A tryptophan ends the chain of the target, a 14-3-3 domain-containing protein from flowering plants (Mesangiospermae), and is the only loop residue in an otherwise helical site. The binder directed at this site is a nanobody of 117 residues.

Target sequence: MASSKERENFVYLAKLAEQAERYDEMVEAMKNVAKLDLELTVEERNLLSVGYKNVVGSRRASWRILSSIEQKEEAKGNEVHAKQIKEYRHKVESELSTICSDIMTVIDEHLIPSATAGESTVFYYKMRLLSLSCRVQVW

Starting design: QLQLVESGGGLVQAGGSLRLSCTASGSAELMGWFRQGPGKEREFVAVIDTKERLTYYVDSVKGRFTISRDNAKNTLYLQMNSLKSEDTAVYYCAAQLYEGSKLYRYWGKGTRVTVSS

In silico complex, binder last:
Amino acid sequence: MASSKERENFVYLAKLAEQAERYDEMVEAMKNVAKLDLELTVEERNLLSVGYKNVVGSRRASWRILSSIEQKEEAKGNEVHAKQIKEYRHKVESELSTICSDIMTVIDEHLIPSATAGESTVFYYKMRLLSLSCRVQVW
Amino acid sequence: QLQLVESGGGLVQAGGSLRLSCTASGSAELMGWFRQGPGKEREFVAVIDTKERLTYYVDSVKGRFTISRDNAKNTLYLQMNSLKSEDTAVYYCAAQLYEGSKLYRYWGKGTRVTVSS
């Protein structure tokens, strides 16, 4: 009973966070749903997927922008700015790797163990593979 | 400071096999292999996580290469079968490790693999 109300609150928070375009909070809410160790509904899996794709997507976009600016400053010989951009790019890379590592852990420890349908299992393995691929891309 | 030392490179005929090893001075969350062929940029080959539950390969080596690790020995392996001339490269062991919230990336010096026709 307590976990059912807790689950409903997290799902509602994830929906609010989606509408407010606060995707980090959306992902955190859905990770909390996953940690209740109950099989996710189709709606809940979609909320998790949407949140995750947005937080990853924004970091990948930032990474590409910073990489481009860094190359330009290096070509100009502006070593001070190039170093500063590099540090910022590494911060974004770390955020991206952490996001991907966290969801891989949630998938392995909570989602796959709670899945009973073949469709759910396929969904989670695909998410896990995409997360690893993302970490490799920004290695 | 994590140190990575590769071994097992050499000359092999096309169609042959070779096994690379990488000994790490400690544990790492994610370990993998990259390679750099003559005149090319360094490219990803394969990666495996600490728990050995997740592997990922570049398409060109799928079905031919197998990554594995022995966590007790802190050793990473790459079994390379059905080798082709385009597999000729210096192979680098790579690792990622978190210390607190900070991500560190480590590279070995590389081991040369030459595939002759």

Numbering runs sequentially along each chain, without an antibody scheme. All structures and changes in binding described here are computed, not measured. Each round mutates the best design so far, called the reference. Mutated residues belong to the binder, and the partners they touch to the target.

Round 1 makes R105F, replacing an arginine that forms a salt bridge with Glu93, packs against Trp139 and hydrogen-bonds to its backbone. The predicted outcome is a loss of affinity. Phenylalanine rests against Val138 and Trp139, but this packing apparently cannot replace the polar bonds.

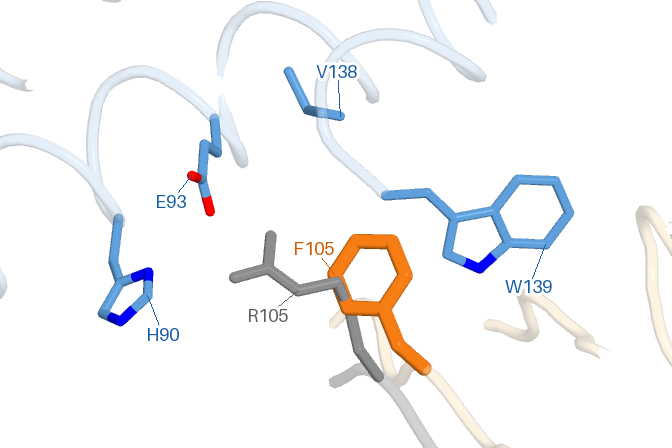
R105F, with the old side chain in gray, the new one in orange, and target His90, Glu93, Val138 and Trp139 in blue. These views use one predicted model apiece and draw its polar contacts as dashes; the discussion ignores those that don't recur across predictions.

Round 2 makes Q96I+L103F. Gln96 hydrogen-bonds to Arg135 and lies against Trp139, while Leu103 grazes Ser94 and Ser97. After these mutations, the binder is expected to show a large loss of affinity. It cannot be placed reliably, so its new contacts are unknown.

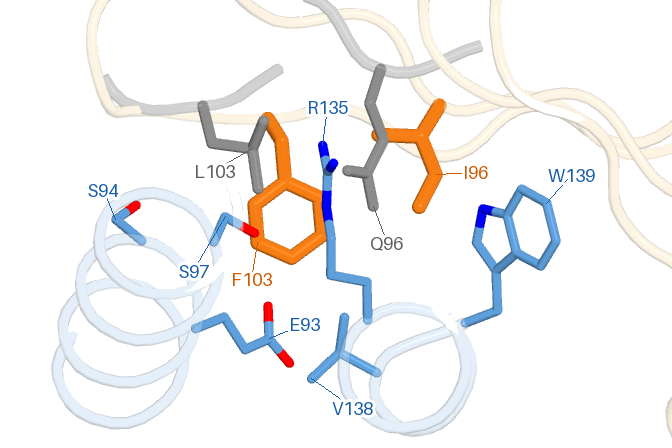
Q96I+L103F near target Ser94, Ser97, Arg135 and Trp139.

Round 3 makes E52Y+Y56N. Glu52 has no stable partner, whereas Tyr56 covers Leu129, Leu132 and Ser133. Predicted affinity stands above that of the reference, and both mutations are carried forward. Tyr52 meets Ile112, Tyr125 and Arg128, Asn56 hydrogen-bonds to Ser133, and binder Asp49 gains a salt bridge to Arg128. Either the aromatic packing or the new polar bonds could be responsible.

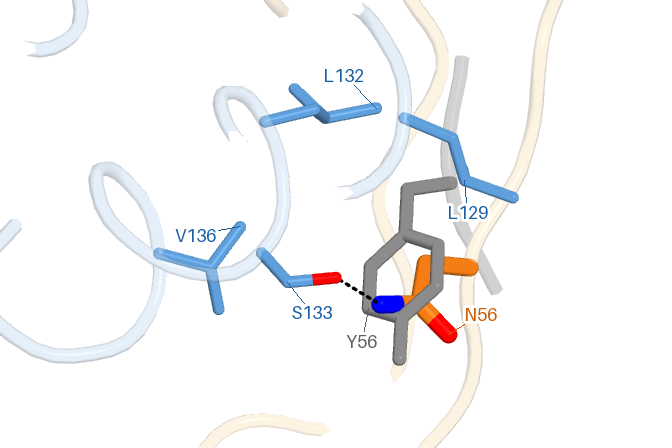
Y56N near target Leu129, Leu132, Ser133 and Val136.

Round 4, V47Y, enlarges a valine nestled against Leu132, Val136 and Trp139. The modelled result is poorer engagement of the target. Tyrosine bonds to Ser133 but leaves Trp139, and binder Glu29 loses its salt bridge to Arg135. The ring is probably too bulky for this position.

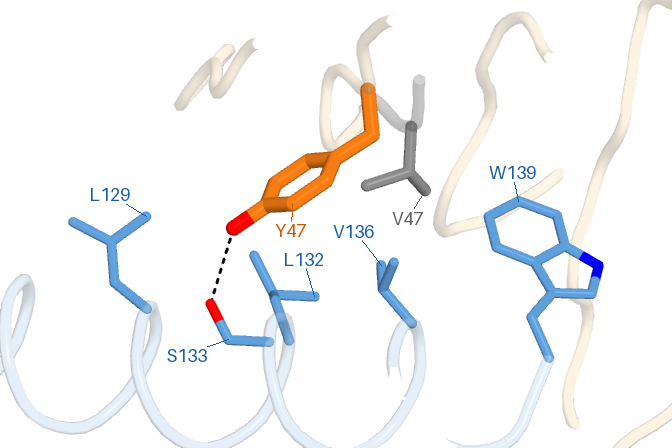
V47Y near target Leu132, Ser133, Val136 and Trp139.

Round 5 makes E29L+Y98R. Glu29 pairs with Arg135, and Tyr98 both touches and hydrogen-bonds to target Ser101. Carrying the pair, the binder is predicted to attach less firmly. Arg98 keeps the hydrogen bond and adds a salt bridge to Asp102, while Leu29 only brushes Arg128 and Arg135. The new ion pair may not repay the loss of the old one and of the ring.

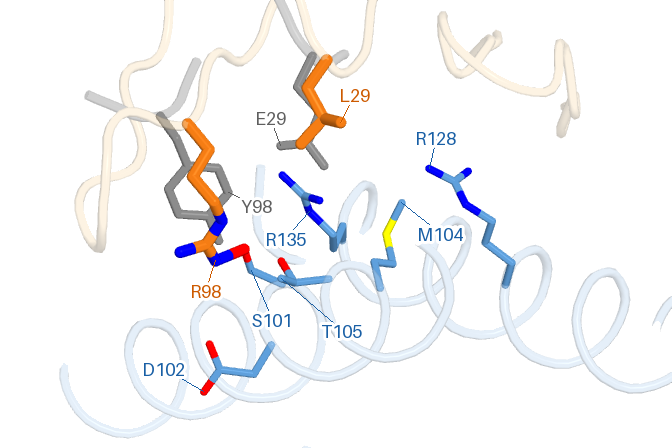
E29L+Y98R near target Ser101, Asp102, Arg128 and Arg135.

Round 6, G32S+L103D, alters two light contacts: Gly32 with Trp139, and Leu103 with target Ser97, Ser101 and Arg135. The combination greatly worsens computed binding, and no dependable model of the complex emerges. Crowding of the tryptophan and a poorly accommodated charge are both possible causes.

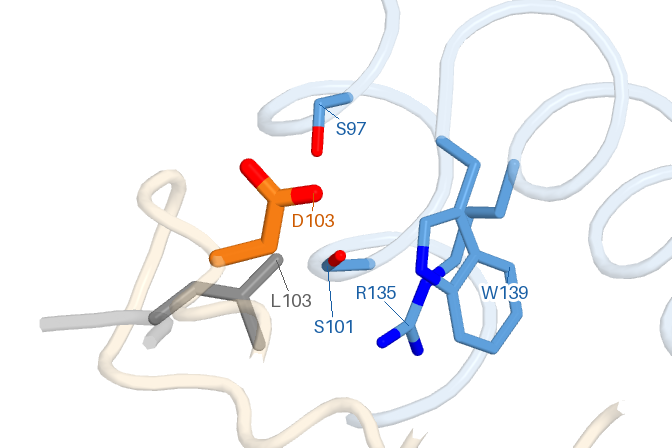
L103D, laid onto the reference pose, near target Ser97, Ser101, Arg135 and Trp139.

Round 7, L30T, shortens a leucine lying against Leu132, Arg135 and Trp139. The prediction is a large loss of affinity. Threonine still touches Leu132 and Trp139 and bonds to Arg135, but binder Arg105 loses its bond to the Trp139 backbone. A larger nonpolar side chain seems to be worth more here than an added hydrogen bond.

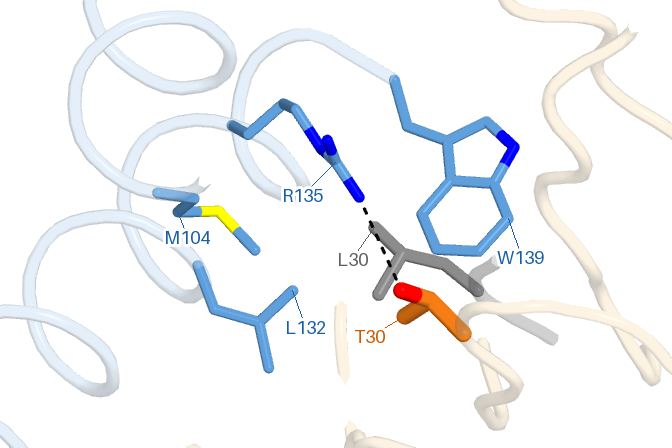
L30T near target Met104, Leu132, Arg135 and Trp139.

Round 8, Q96A, trims away the side chain that bonds to Arg135 and rests on Trp139. The binder is expected to fall far short of the reference in affinity, and its position on the target becomes uncertain. Since nothing else is mutated, the glutamine itself appears important, plausibly because it holds both target residues at once.

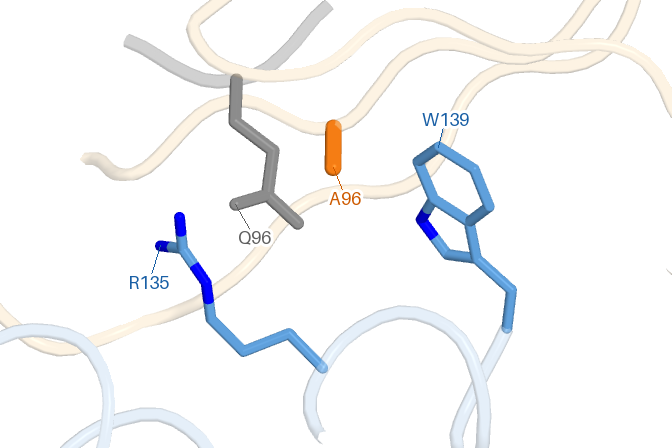
Q96A near target Arg135 and Trp139.

Round 9, Q96M+L103W, replaces the same glutamine along with the loosely engaged Leu103. Computed affinity stands far below that of the reference. Met96 contacts Val138 and Trp139, while Trp103 lies across Glu93, Ser97 and Arg135 and bonds to the Glu93 backbone. The missing glutamine bond to Arg135 may outweigh these additions, although the tryptophan could also be at fault.

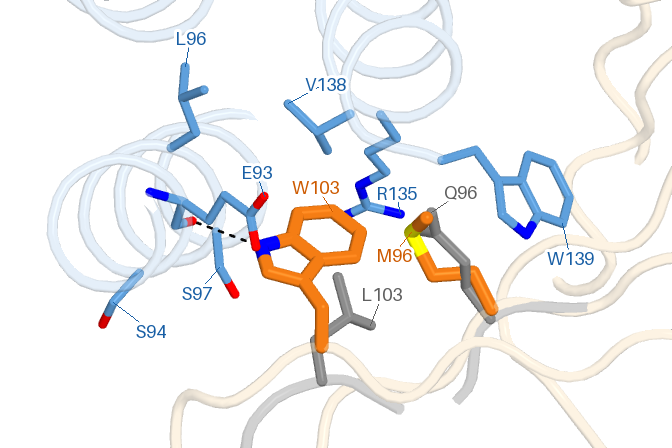
Q96M+L103W, with the reference laid onto the new pose, near target Glu93, Ser97, Arg135, Val138 and Trp139.

Round 10, K51H+Q96W, changes a lysine that just reaches Asp108, and again the glutamine beside Arg135 and Trp139. The modelled outcome for engagement is a severe loss. No trustworthy placement is found, but the result agrees with the other replacements of Gln96. The histidine's share is unknown.

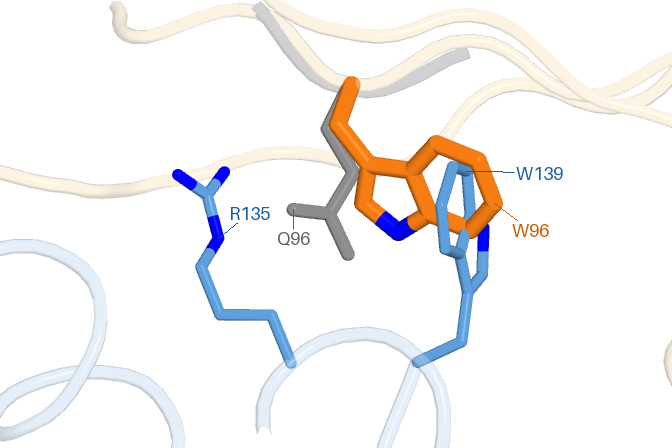
Q96W, laid onto the reference pose, near target Arg135 and Trp139.

Round 11, S101G, concerns the binder's own Ser101, which makes no lasting contact. With glycine there, the binder is predicted to attach more firmly, and it becomes the reference. Gly101 has no steady partner either, while binder Tyr98 gains contact with Asp102 and loses its hydrogen bond to target Ser101. These contacts do not explain the gain, though glycine may let the loop settle more comfortably.

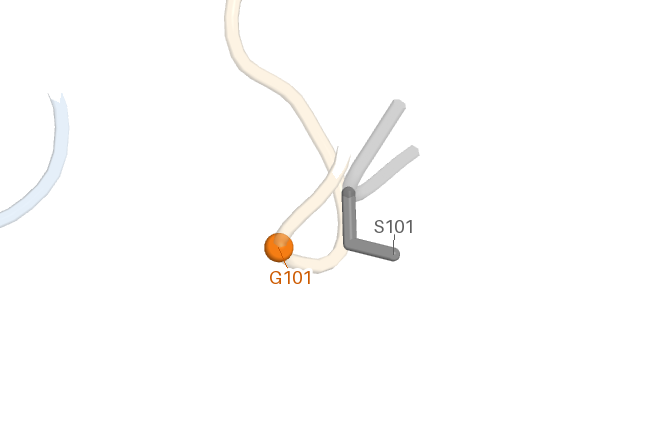
S101G, with no target residue near enough to be drawn.

Round 12, E29R, reverses the charge of a glutamate that pairs with Arg135 but also sits near the acidic Asp108. The predicted outcome is a steep drop in affinity. Arg29 only skims Met104 and Asp108, and binder Arg105 loses its bonds to Ser97 and the Trp139 backbone. Attraction to Arg135 probably matters more than repulsion from Asp108.

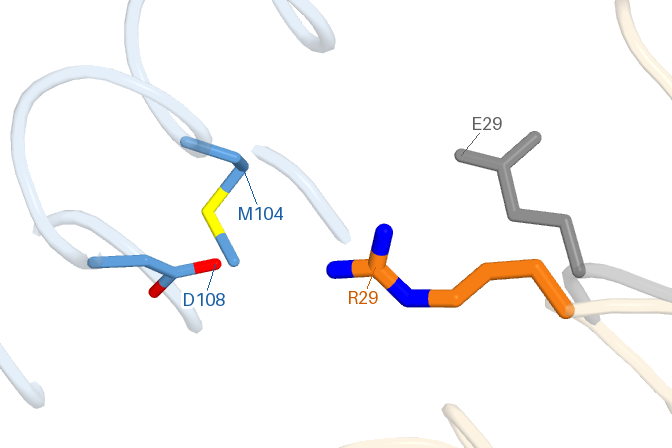
E29R, with the reference laid onto the new pose, near target Met104 and Asp108.

Round 13, E29P+Q96L, replaces both the glutamate and the glutamine that bond to Arg135. The binder is expected to show much lower affinity than the reference. Pro29 finds no stable partner, and Leu96 lies against Arg135 and Trp139 without a hydrogen bond. Packing seems a poor substitute for the polar bonds, and proline may also distort its loop.

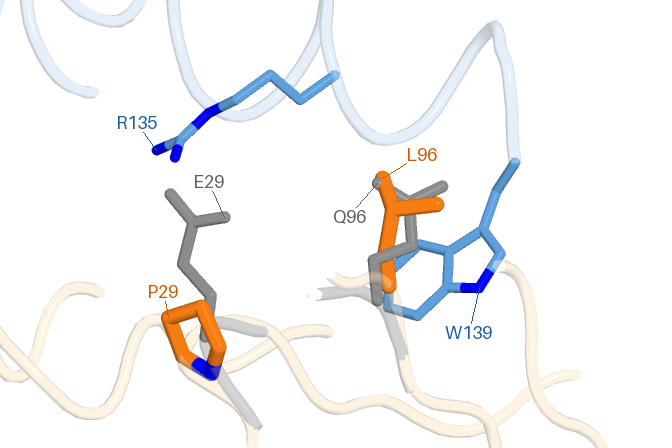
E29P+Q96L, with the reference laid onto the new pose, near target Arg135 and Trp139.

Round 14, Q96G+L103I, removes the glutamine side chain from Arg135 and Trp139 and reshapes the leucine bordering target Ser97, Ser101 and Arg135. Predicted affinity lies far below that of the reference, with no reliable bound arrangement. Losing Gln96 could suffice to explain this, judging from Q96A.

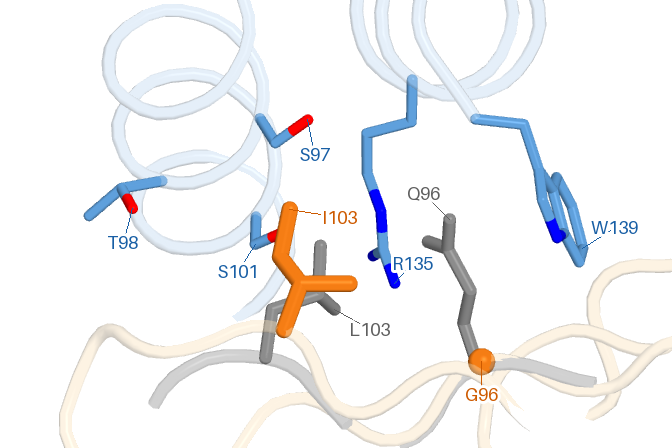
Q96G+L103I, laid onto the reference pose, near target Ser97, Ser101, Arg135 and Trp139.

Round 15, Y52G, removes the ring that meets Ile112, Tyr125 and Arg128. The computed result is much weaker engagement. Glycine makes no persistent contact, the binder shifts, and its Arg105 loses the bonds to Ser97 and Trp139. The tyrosine likely braces the complex, which suggests that it contributed in round 3.

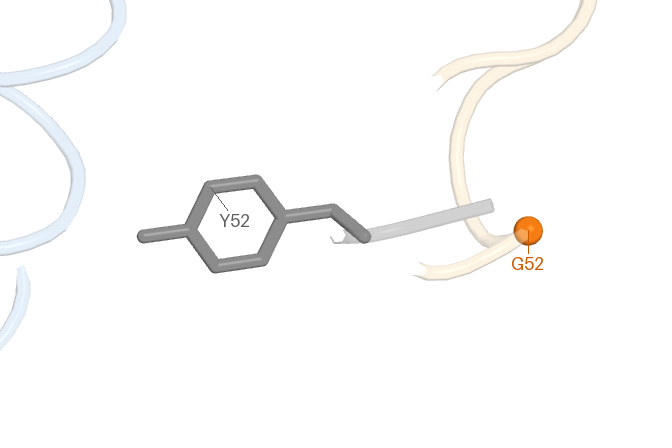
Y52G, with the reference laid onto the new pose and no target residue near enough to be drawn.

Round 16, D49W, replaces an aspartate that pairs with Arg128 and touches Leu132. The mutation improves predicted binding and is kept. Trp49 spreads over Met104, Ser131, Leu132 and Arg135, and the binder shifts so that its Tyr52 moves from Ile112 and Tyr125 to Met104 and Asp108. Covering this largely nonpolar patch plausibly yields more than the salt bridge did.

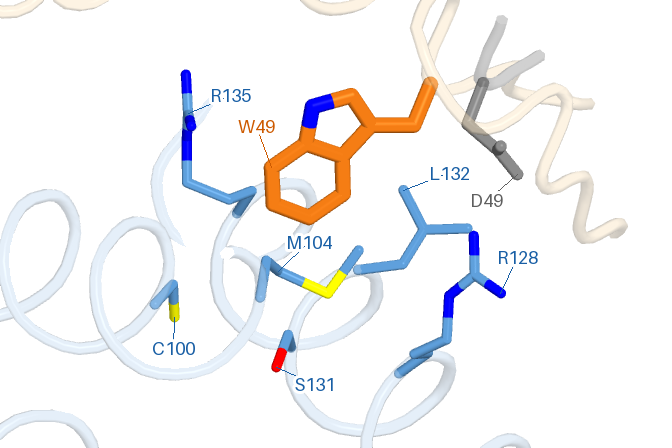
D49W near target Met104, Arg128, Ser131, Leu132 and Arg135.

The best design overall carries D49W+E52Y+Y56N+S101G. Its predicted binding is far better than that of the starting design, and its interface is modelled with confidence.

Final design: QLQLVESGGGLVQAGGSLRLSCTASGSAELMGWFRQGPGKEREFVAVIWTKYRLTNYVDSVKGRFTISRDNAKNTLYLQMNSLKSEDTAVYYCAAQLYEGGKLYRYWGKGTRVTVSS

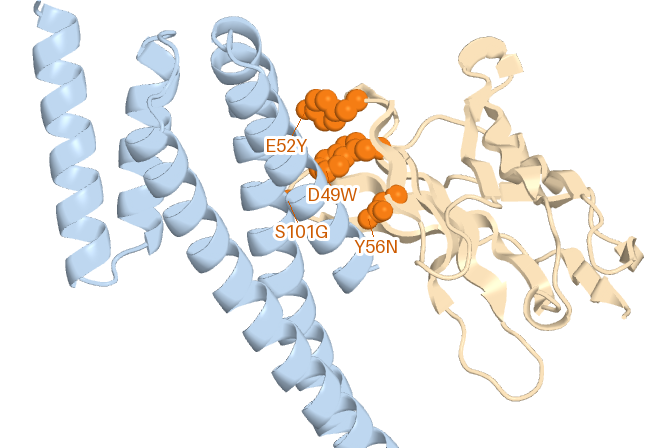
The whole final complex, with the target in pale blue, the binder in pale orange and the side chains that differ from the start as orange spheres.

The predictions favor a binder that surrounds target Trp139 and gives the nearby charges polar partners. Binder Leu30, Phe34, Val47, Ala94 and Trp107 supply packing around the tryptophan. Binder Gln96 touches it while bonding to Arg135, Glu29 offers that arginine an opposite charge, and Arg105 links target Glu93 to the backbone at the chain's end. Along the target helices, the preferred binder residues are aromatic at 49 and 52, over Met104 and its surroundings, with Leu54 and Phe44 covering target Leu132 and Val136, respectively. Glycine is favored at binder position 101, where its backbone bonds to target Ser94 in the final model, whereas the separate value of Asn56 is untested.

The predictions disfavor replacing Gln96, reversing the charge at 29, exchanging Arg105 for a nonpolar ring, putting a small polar residue at 30 or a bulky one at 47, and stripping the ring from 52. Binder position 103 is never changed alone, so its preference remains open. On this target, an added hydrogen bond or salt bridge is no assurance of better predicted binding if it costs the existing hold on Arg135 and Trp139.